# Minibinder design against a BON domain-containing protein from Paraburkholderia

Target sequence: MNNLVKLIGVTVCIALFSPPTFAQQDDSTSQSQVNVKKQVRTLNRQTEYAVRKQLAATKGLSSNGITVVARGGVVTLSGSVTDAPQIQMAEDAAHRAPQVKSVANHIVIREHGS

Starting binder: SKPEIMRMIRIIQRIIDYLYFMIEYLEKSKGGFSGKVRKIIIKMLEEIIDILEIILEELEDELLQ

The two are predicted to dock like this:
């Protein structure tokens, strides 16, 4: 019993006092960097989702072929639409979403197959 | 190819959306699941999302390259 408790305690102490554990007092900086990365990833995903909702809400826009990627408020629209006016409609819709700073529009007209 | 990468991105984004919807449903539900089973299921869904996010970031990086 006591040997098991001491073994568990030593293992925890080694993890806490090893160079990575002792660096945990500097970890407020490292943990802040990890939290910032997670916050940036979350903001990018929220931006992508908000843009996709704006695209879906835009009448006359066939958005199923549009791929949305957001990085730091820069939204890249890729893929294809069926008509040329839809290219601008998609860019306008993307600008309506929150946290969009700029739009890189790479949408093309879908090749007519038949 | 870039068209295949674009489709995979859209599919994965949709799957992630559905998984978040399921997590929210389970968090709000008082249904027949015990609290322990519900938490296990939510944890499993979160792990699936983490894997998909890694794949998604790689695909997005390749698209933007």
């Amino acid at each position: 019993m006591n040997n098991l408790v001491k073994l568990i305690g030593v293992t925890v102490c080694i993890a806490l006092f090893s160079p990575p554990t002792f660096a945990q007092q500097d970890d407020s900086t490292s943990q802040s960097q990890v939290n910032v990365k997670k916050q940036v990833r979350t903001l990018n995903r929220q931006t992508e989702y908000a843009v996709r909702k704006q695209l879906a809400a835009t009448k006359g826009l066939s958005s199923n072929g549009i791929t949305v990627v957001a990085r730091g408020g820069v939204v890249t629209l890729s893929g294809s639409v069926t008509d040329a006016p839809q290219i601008q409609m998609a860019e306008d819709a993307a600008h309506r979403a929150p946290q969009v700073k700029s739009v890189a529009n790479h949408i093309v007209i879908r090749e007519h197959g038949s | 190819s870039k068209p295949e990468i674009m489709r995979m991105i859209r599919i994965i984004q949709r799957i992630i959306d559905y998984l978040y919807f399921m997590i929210e449903y389970l968090e709000k539900s008082k249904g027949g699941f015990s609290g322990k089973v519900r938490k296990i299921i939510i944890k499993m869904l979160e792990e699936i999302i983490d894997i998909l996010e890694i794949i998604l970031e790689e695909l997005e990086d390749e698209l933007l390259q």

All structures here are modelled, and every effect on binding is a prediction drawn from them, not a measurement.

## The target's arginines and neighbouring strands

The first mutant combines K2R and E53D. The binder's K2, in a loop, has no stable contact, while E53 on helix 2 lies against the target's R45 and forms a salt bridge with it. In the prediction, the pair appears to improve binding greatly, and it becomes the running best. The pose shifts, and D53 keeps the salt bridge while adding a backbone hydrogen bond with R45 and packing against the target's R41. R2 remains free, so the shorter acid is the likelier cause, though it is not tested alone.

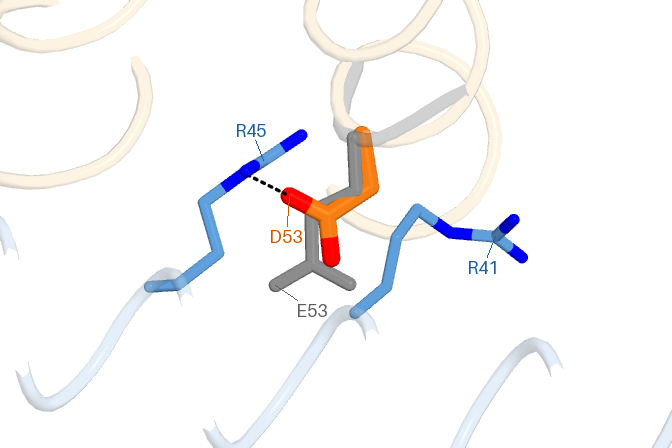
E53D beside the target's R41 and R45, with the old side chain gray, the new one orange and target residues blue. The close-ups each come from a single predicted structure, whose polar contacts are dashed; the text goes by what most predictions agree on, which may be fewer bonds.

Next come I9V and E60D. I9, on helix 1, rests on the target's T67, and E60, on helix 2, pairs with its R45 and R71 and touches V69. The predicted consequence for complex formation is a loss. V9 still meets T67, but D60 gives up R71, perhaps because aspartate is too short to span the arginines.

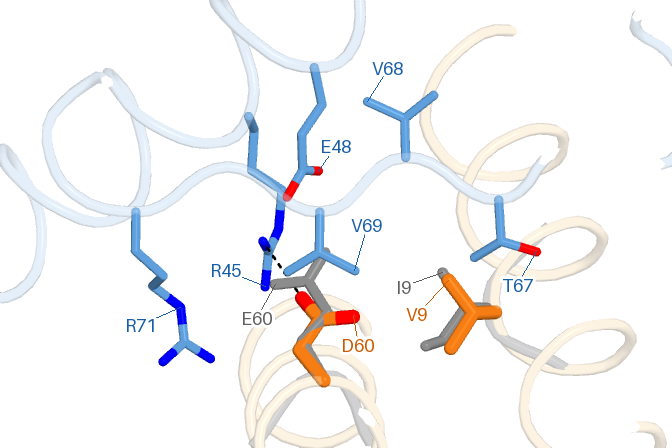
E60D and I9V with the target's R45, E48, T67, V68, V69 and R71.

Q13D and E57R alter both helices. The binder's Q13 hydrogen-bonds to the target's E48, R52 and V68 backbone, and E57 has a salt bridge to R41 and a backbone hydrogen bond with R71. For predicted binding, this mutant is severely detrimental. The model cannot place it with confidence, so any explanation is tentative: R57 would bring positive charge among arginines, and D13 would put an acid near E48.

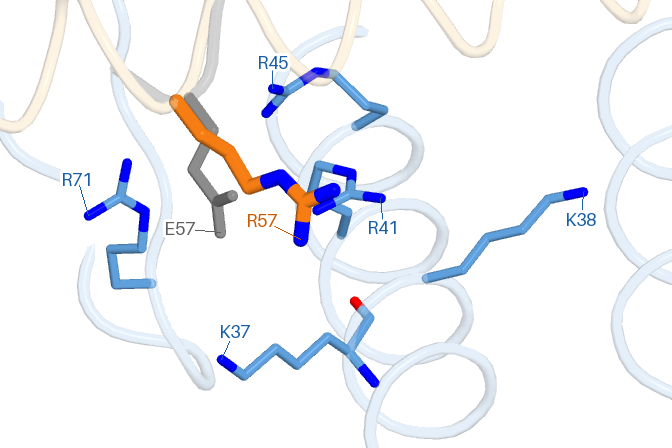
E57R laid onto the earlier pose, near the target's K37, K38, R41, R45 and R71.

## Around the target's Y49, R52 and T67

R10A and D17R both fall on helix 1. R10 lies along the target's G65 and T67, hydrogen-bonding to T67 and the N64 backbone, while D17 touches Y49 and forms a salt bridge with R52. The edits seem to hurt modelled binding badly. In a shifted pose, A10 makes no lasting contact, R17 retains only Y49, and the binder's M6 loses its backbone hydrogen bond with T67. Both the missing bonds and a positive charge facing R52 could contribute.

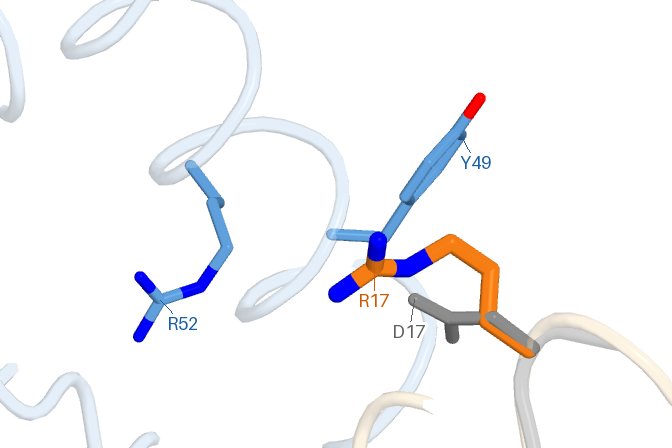
D17R with the target's Y49 and R52.

I9S and D17Q replace the binder residues that meet the target's T67 and its Y49 and R52, respectively. They appear to impair predicted binding. S9 only grazes T67, and Q17 keeps Y49 without the salt bridge, while the binder's Q13 stops packing on R52. Since glutamine is uncharged, losing the attraction to R52 may be costly even without repulsion, although I9S could share the blame.

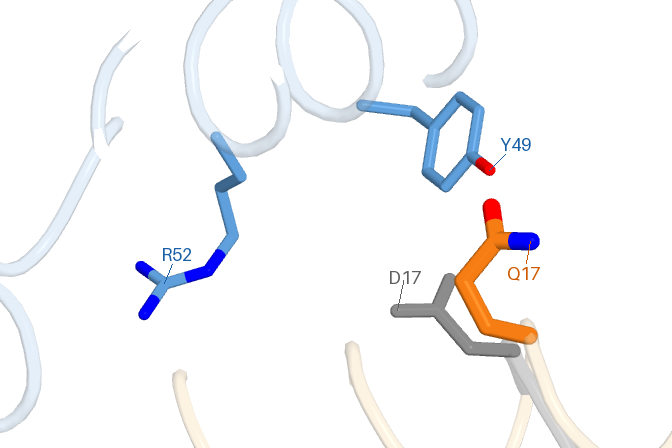
D17Q with the target's Y49 and R52.

On helix 2, E46H changes a residue with no regular contact, and L56M one that leans on the target's R45. The computed effect on complex formation is essentially nil, and the running best stands. H46 stays free and M56 only brushes R45. The binder's M6 and R10 also lose some contacts as the pose moves, and why this costs so little is unclear.

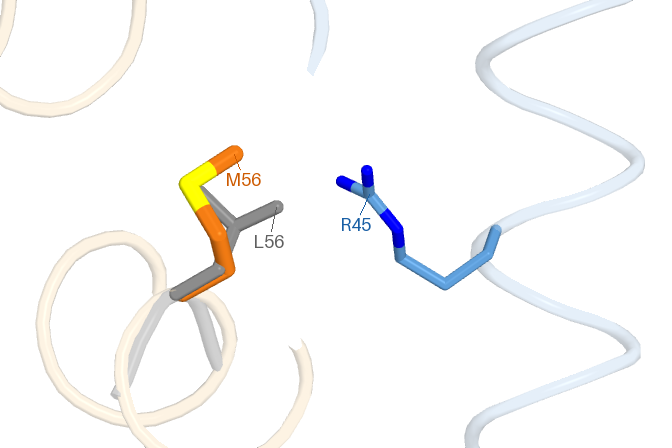
L56M beside the target's R45.

Q13N shortens the binder's link to the target's E48, R52 and V68, and D17Y replaces the acid at Y49 and R52. For binding, the pair is predicted to be detrimental. N13 hardly reaches R52, Y17 finds no stable partner, and the binder's M6 and R10 lose hydrogen bonds with T67. Asparagine probably lacks the reach of glutamine, and tyrosine cannot supply the charge.

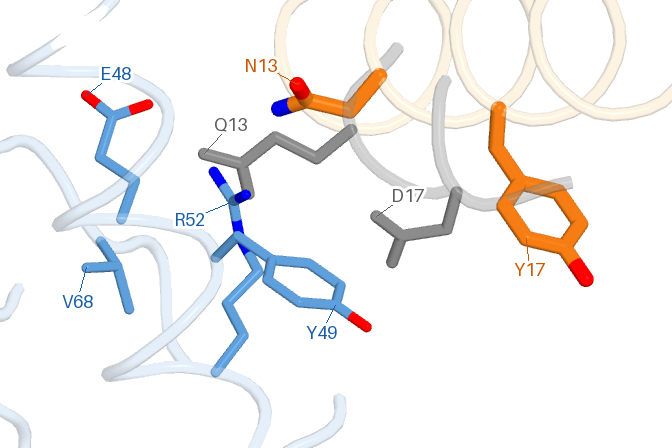
Q13N and D17Y with the target's E48, Y49, R52 and V68.

## The R41 patch and the target's N-terminal segment

E57D shortens the binder acid that pairs with the target's R41, and L63I alters a residue that skims T67, V69 and S78. These edits seem not to matter for modelled binding and are not kept. D57 still packs on R41 but moves its salt bridge to R71, and I63 grazes S78. Trading one arginine for another may leave the balance unchanged.

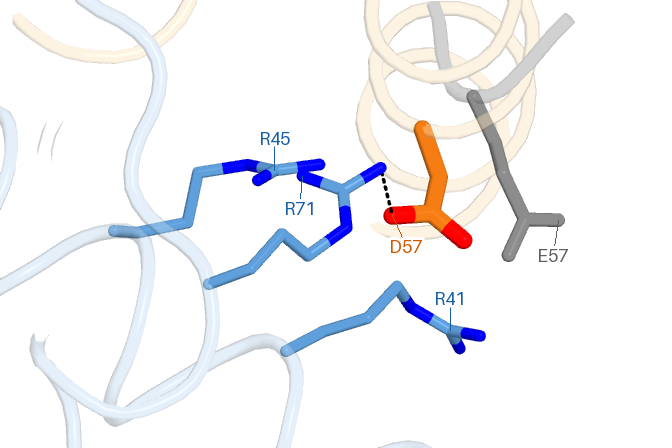
E57D among the target's R41, R45 and R71.

Y20L and E24L lie further along helix 1, where Y20 has no persistent contact and E24 hydrogen-bonds to the backbone of the target's L4. They appear to have no real effect on predicted binding. L20 picks up the target's I8 and L24 loses its contact. The changes may cancel, or this N-terminal segment may contribute little.

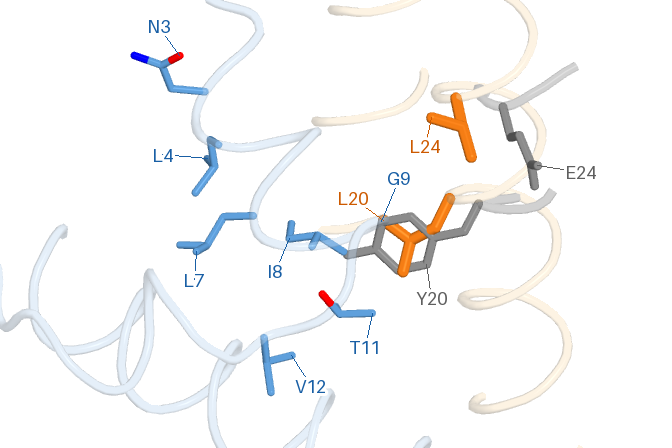
E24L and Y20L near the target's N3, L4, L7, I8, G9, T11 and V12.

I51F and I54D sit on helix 2, where I51 makes no steady contact and I54 just brushes the target's R41. The predicted consequence for complex formation is a gain, and this mutant becomes the running best. F51 remains unengaged, whereas D54 forms a salt bridge with R41. As the pose adjusts, the binder's E57 switches its salt bridging from R41 to R45 and R71, and D50 loses its bridge to the target's K38. A better spread of acids across the arginines is a plausible reason, though I51F cannot be ruled out.

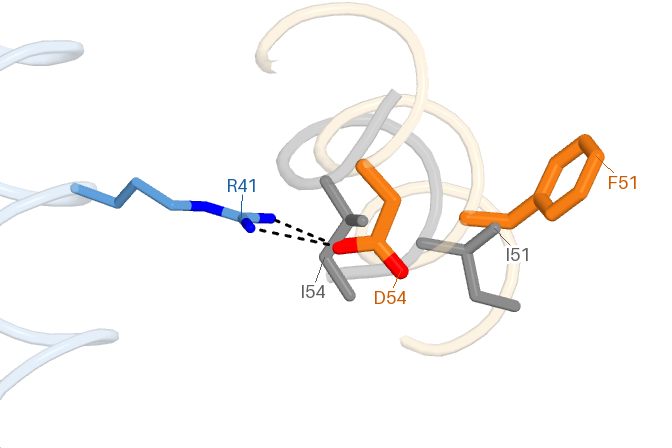
I54D and I51F with the target's R41.

D50Y and E57D are tried on this new background, in which the binder's D50 grazes the target's K38 and E57 bridges R45 and R71. For predicted binding, the combination is detrimental. Y50 barely meets R41, D57 pairs with R41 and R45 but not R71, and the binder's D53 loses its bridge to R41. E57D was tolerated earlier, so either the tyrosine is costly or the longer acid matters more with D54 present.

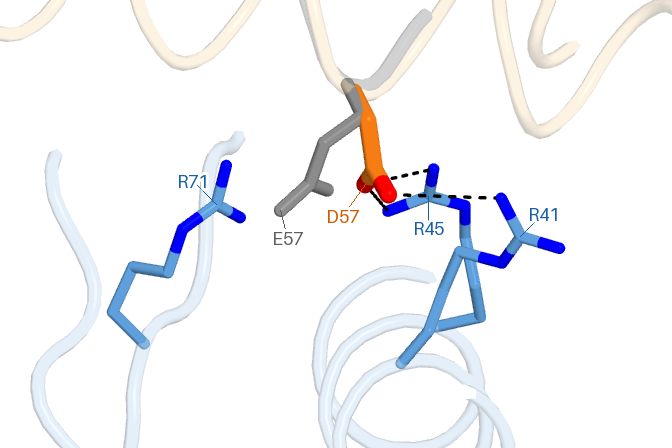
E57D with the target's R41, R45 and R71.

L45H and E47Q change helix 2 residues that have no consistent contact with the target. They seem to make little difference to computed binding, and the running best is unchanged. Neither new side chain engages, which probably explains the result, although a shift brings the binder's I48 against the target's I14.

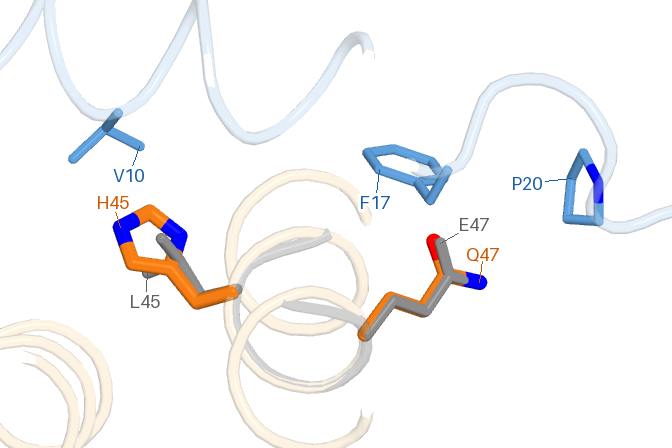
L45H and E47Q near the target's V10, F17 and P20.

Y25F, on helix 1, is paired with E47Q, and again neither original residue holds a contact. The mutant appears to leave predicted binding about the same. The pose moves, but F25 and Q47 stay free, suggesting that neither the hydroxyl nor the charge is needed.

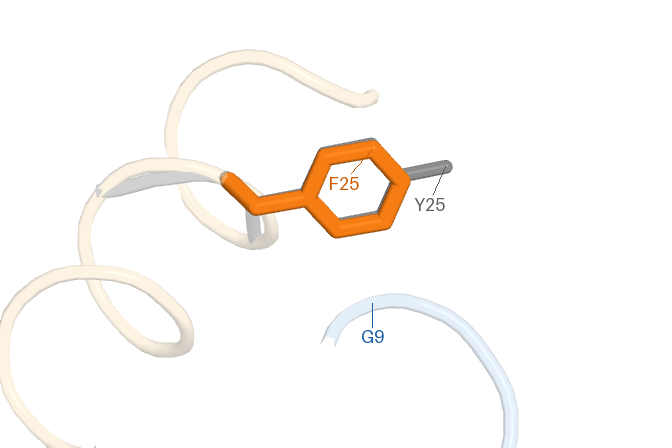
Y25F near the target's G9.

## The target's N64 loop, R52 and strand surface

R10Q changes the binder residue lying along the target's N64, G65 and T67, and D17L removes the acid that meets Y49 and R52. The computed consequence for complex formation is a large loss. Q10 still hydrogen-bonds to T67 and the N64 backbone and adds the I66 backbone, whereas L17 keeps only Y49. The binder's Q13 stops packing on R52, and E57 loses its salt bridges. With position 10 still well connected, suspicion falls mainly on the lost charge at 17.

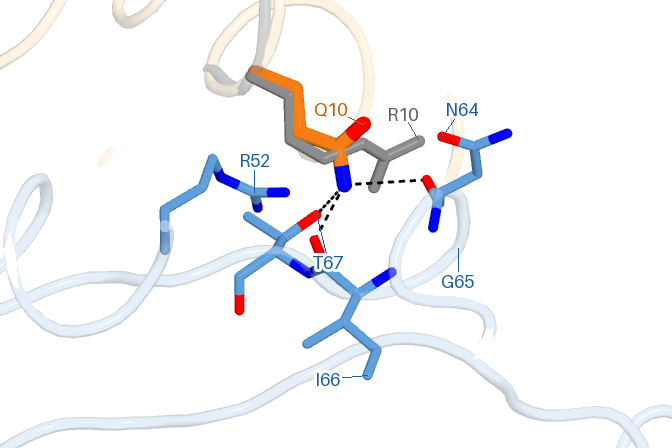
R10Q with the target's R52, N64, G65, I66 and T67.

Y18F on helix 1 accompanies E47Q, both at positions without a stable contact. For binding, the pair is predicted to be neutral. Neither replacement takes hold of the target despite a shift in pose, consistent with these side chains lying outside the interface.

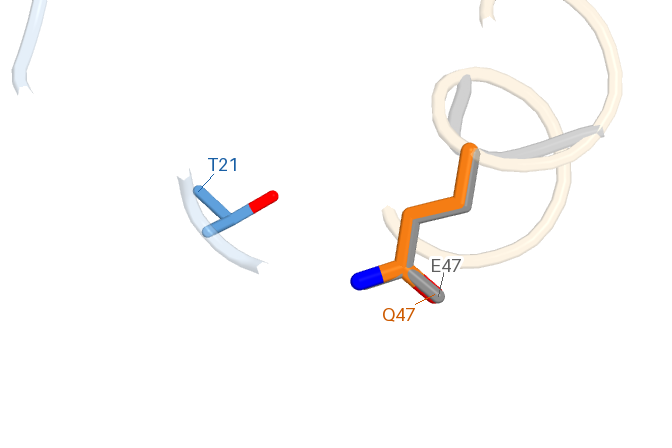
E47Q near the target's T21.

D50R reverses a binder charge that grazes the target's K38, and L63M alters the residue skimming T67, V69 and S78. They seem not to matter for modelled binding and are dropped. R50 has no lasting contact, and M63 settles against V69. Position 50 is probably too peripheral for its charge to count for much.

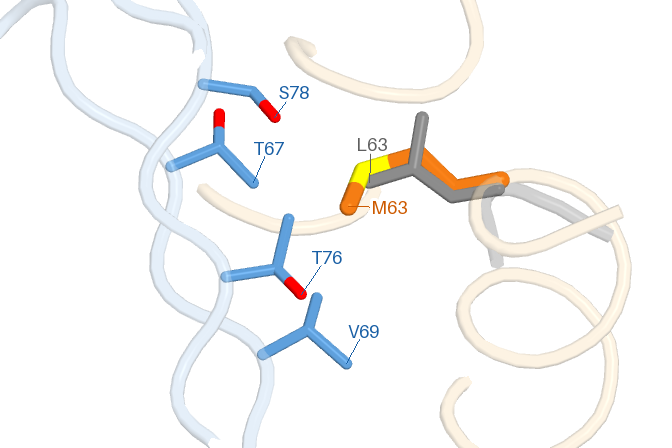
L63M with the target's T67, V69, T76 and S78.

D17N neutralises the binder's partner for the target's R52, and L64I reshapes the helix 2 residue resting on V69, R71 and T76. The mutant appears to impair predicted binding severely. N17 loses the salt bridge and barely reaches Y49, I64 no longer touches R71, and the binder's E57 loses its bridges in the shifted pose. Asparagine is close to aspartate in shape, which points to charge, but isoleucine's different branching may also contribute.

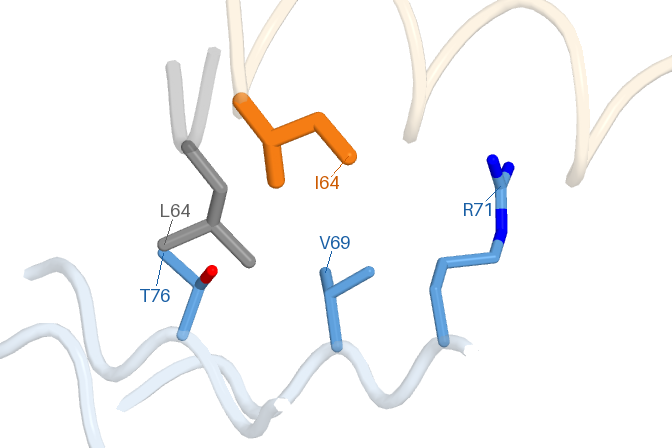
L64I with the target's V69, R71 and T76.

Q13I replaces the binder's hydrogen-bonding link to the target's E48 and V68 backbone, and D50Y changes the acid near K38. The predicted consequence for complex formation is a heavy loss. I13 packs on R52, but its side chain cannot hydrogen-bond, and Y50 has no stable contact. The binder's M6 and R10 also lose hydrogen bonds as the pose moves. Q13I is the likelier cause, though D50Y appears in another weakened mutant too.

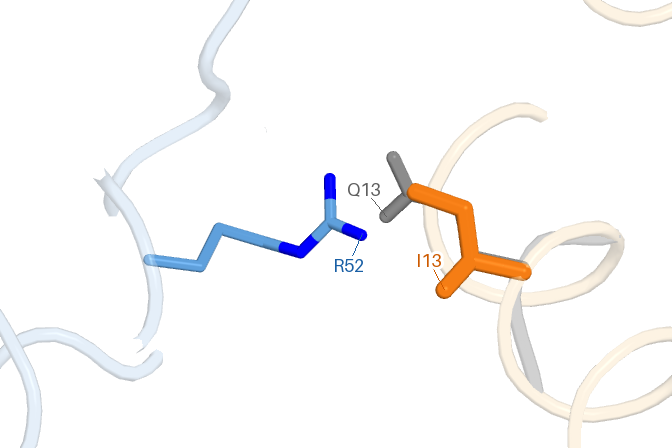
Q13I beside the target's R52.

## The whole interface

The best design carries K2R, E53D, I51F and I54D. It is predicted to bind far better than the start, with a confidently modelled interface.

Final binder: SRPEIMRMIRIIQRIIDYLYFMIEYLEKSKGGFSGKVRKIIIKMLEEIIDFLDDILEELEDELLQ

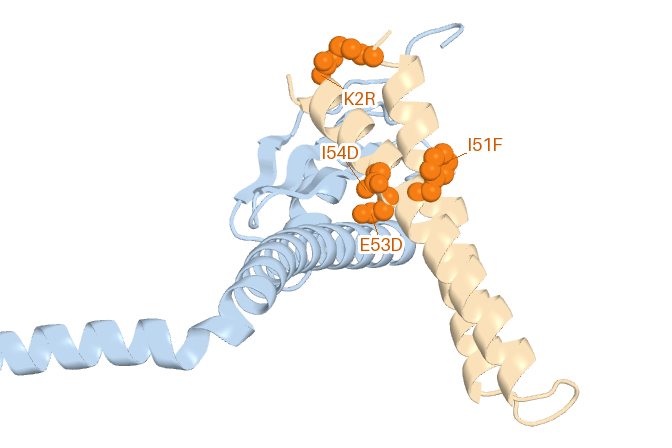
The final complex, with the target pale blue, the binder pale orange and side chains that differ from the start as orange spheres.

On helix 2, the predictions favor acids facing the target's R41, R45 and R71: aspartates at 53 and 54, glutamates at 57 and 60, and the untested D61. The binder's L64 adds packing on the target's V69, R71 and T76.

On helix 1, they favor aspartate at 17 for the target's R52 and glutamine at 13 for E48 and the V68 backbone. Every mutant that replaces either fares worse, although each carries a second edit. Around the target's T67, the favored design keeps M6 and I9 for packing and R10 for hydrogen bonds.

Binder positions 18, 20, 24, 25, 45, 46, 47, 56 and 63 tolerate the edits tried, without predicted benefit. The predictions argue against placing positive charge opposite the arginines, neutralising D17, shortening E60, and making Q13 shorter or nonpolar.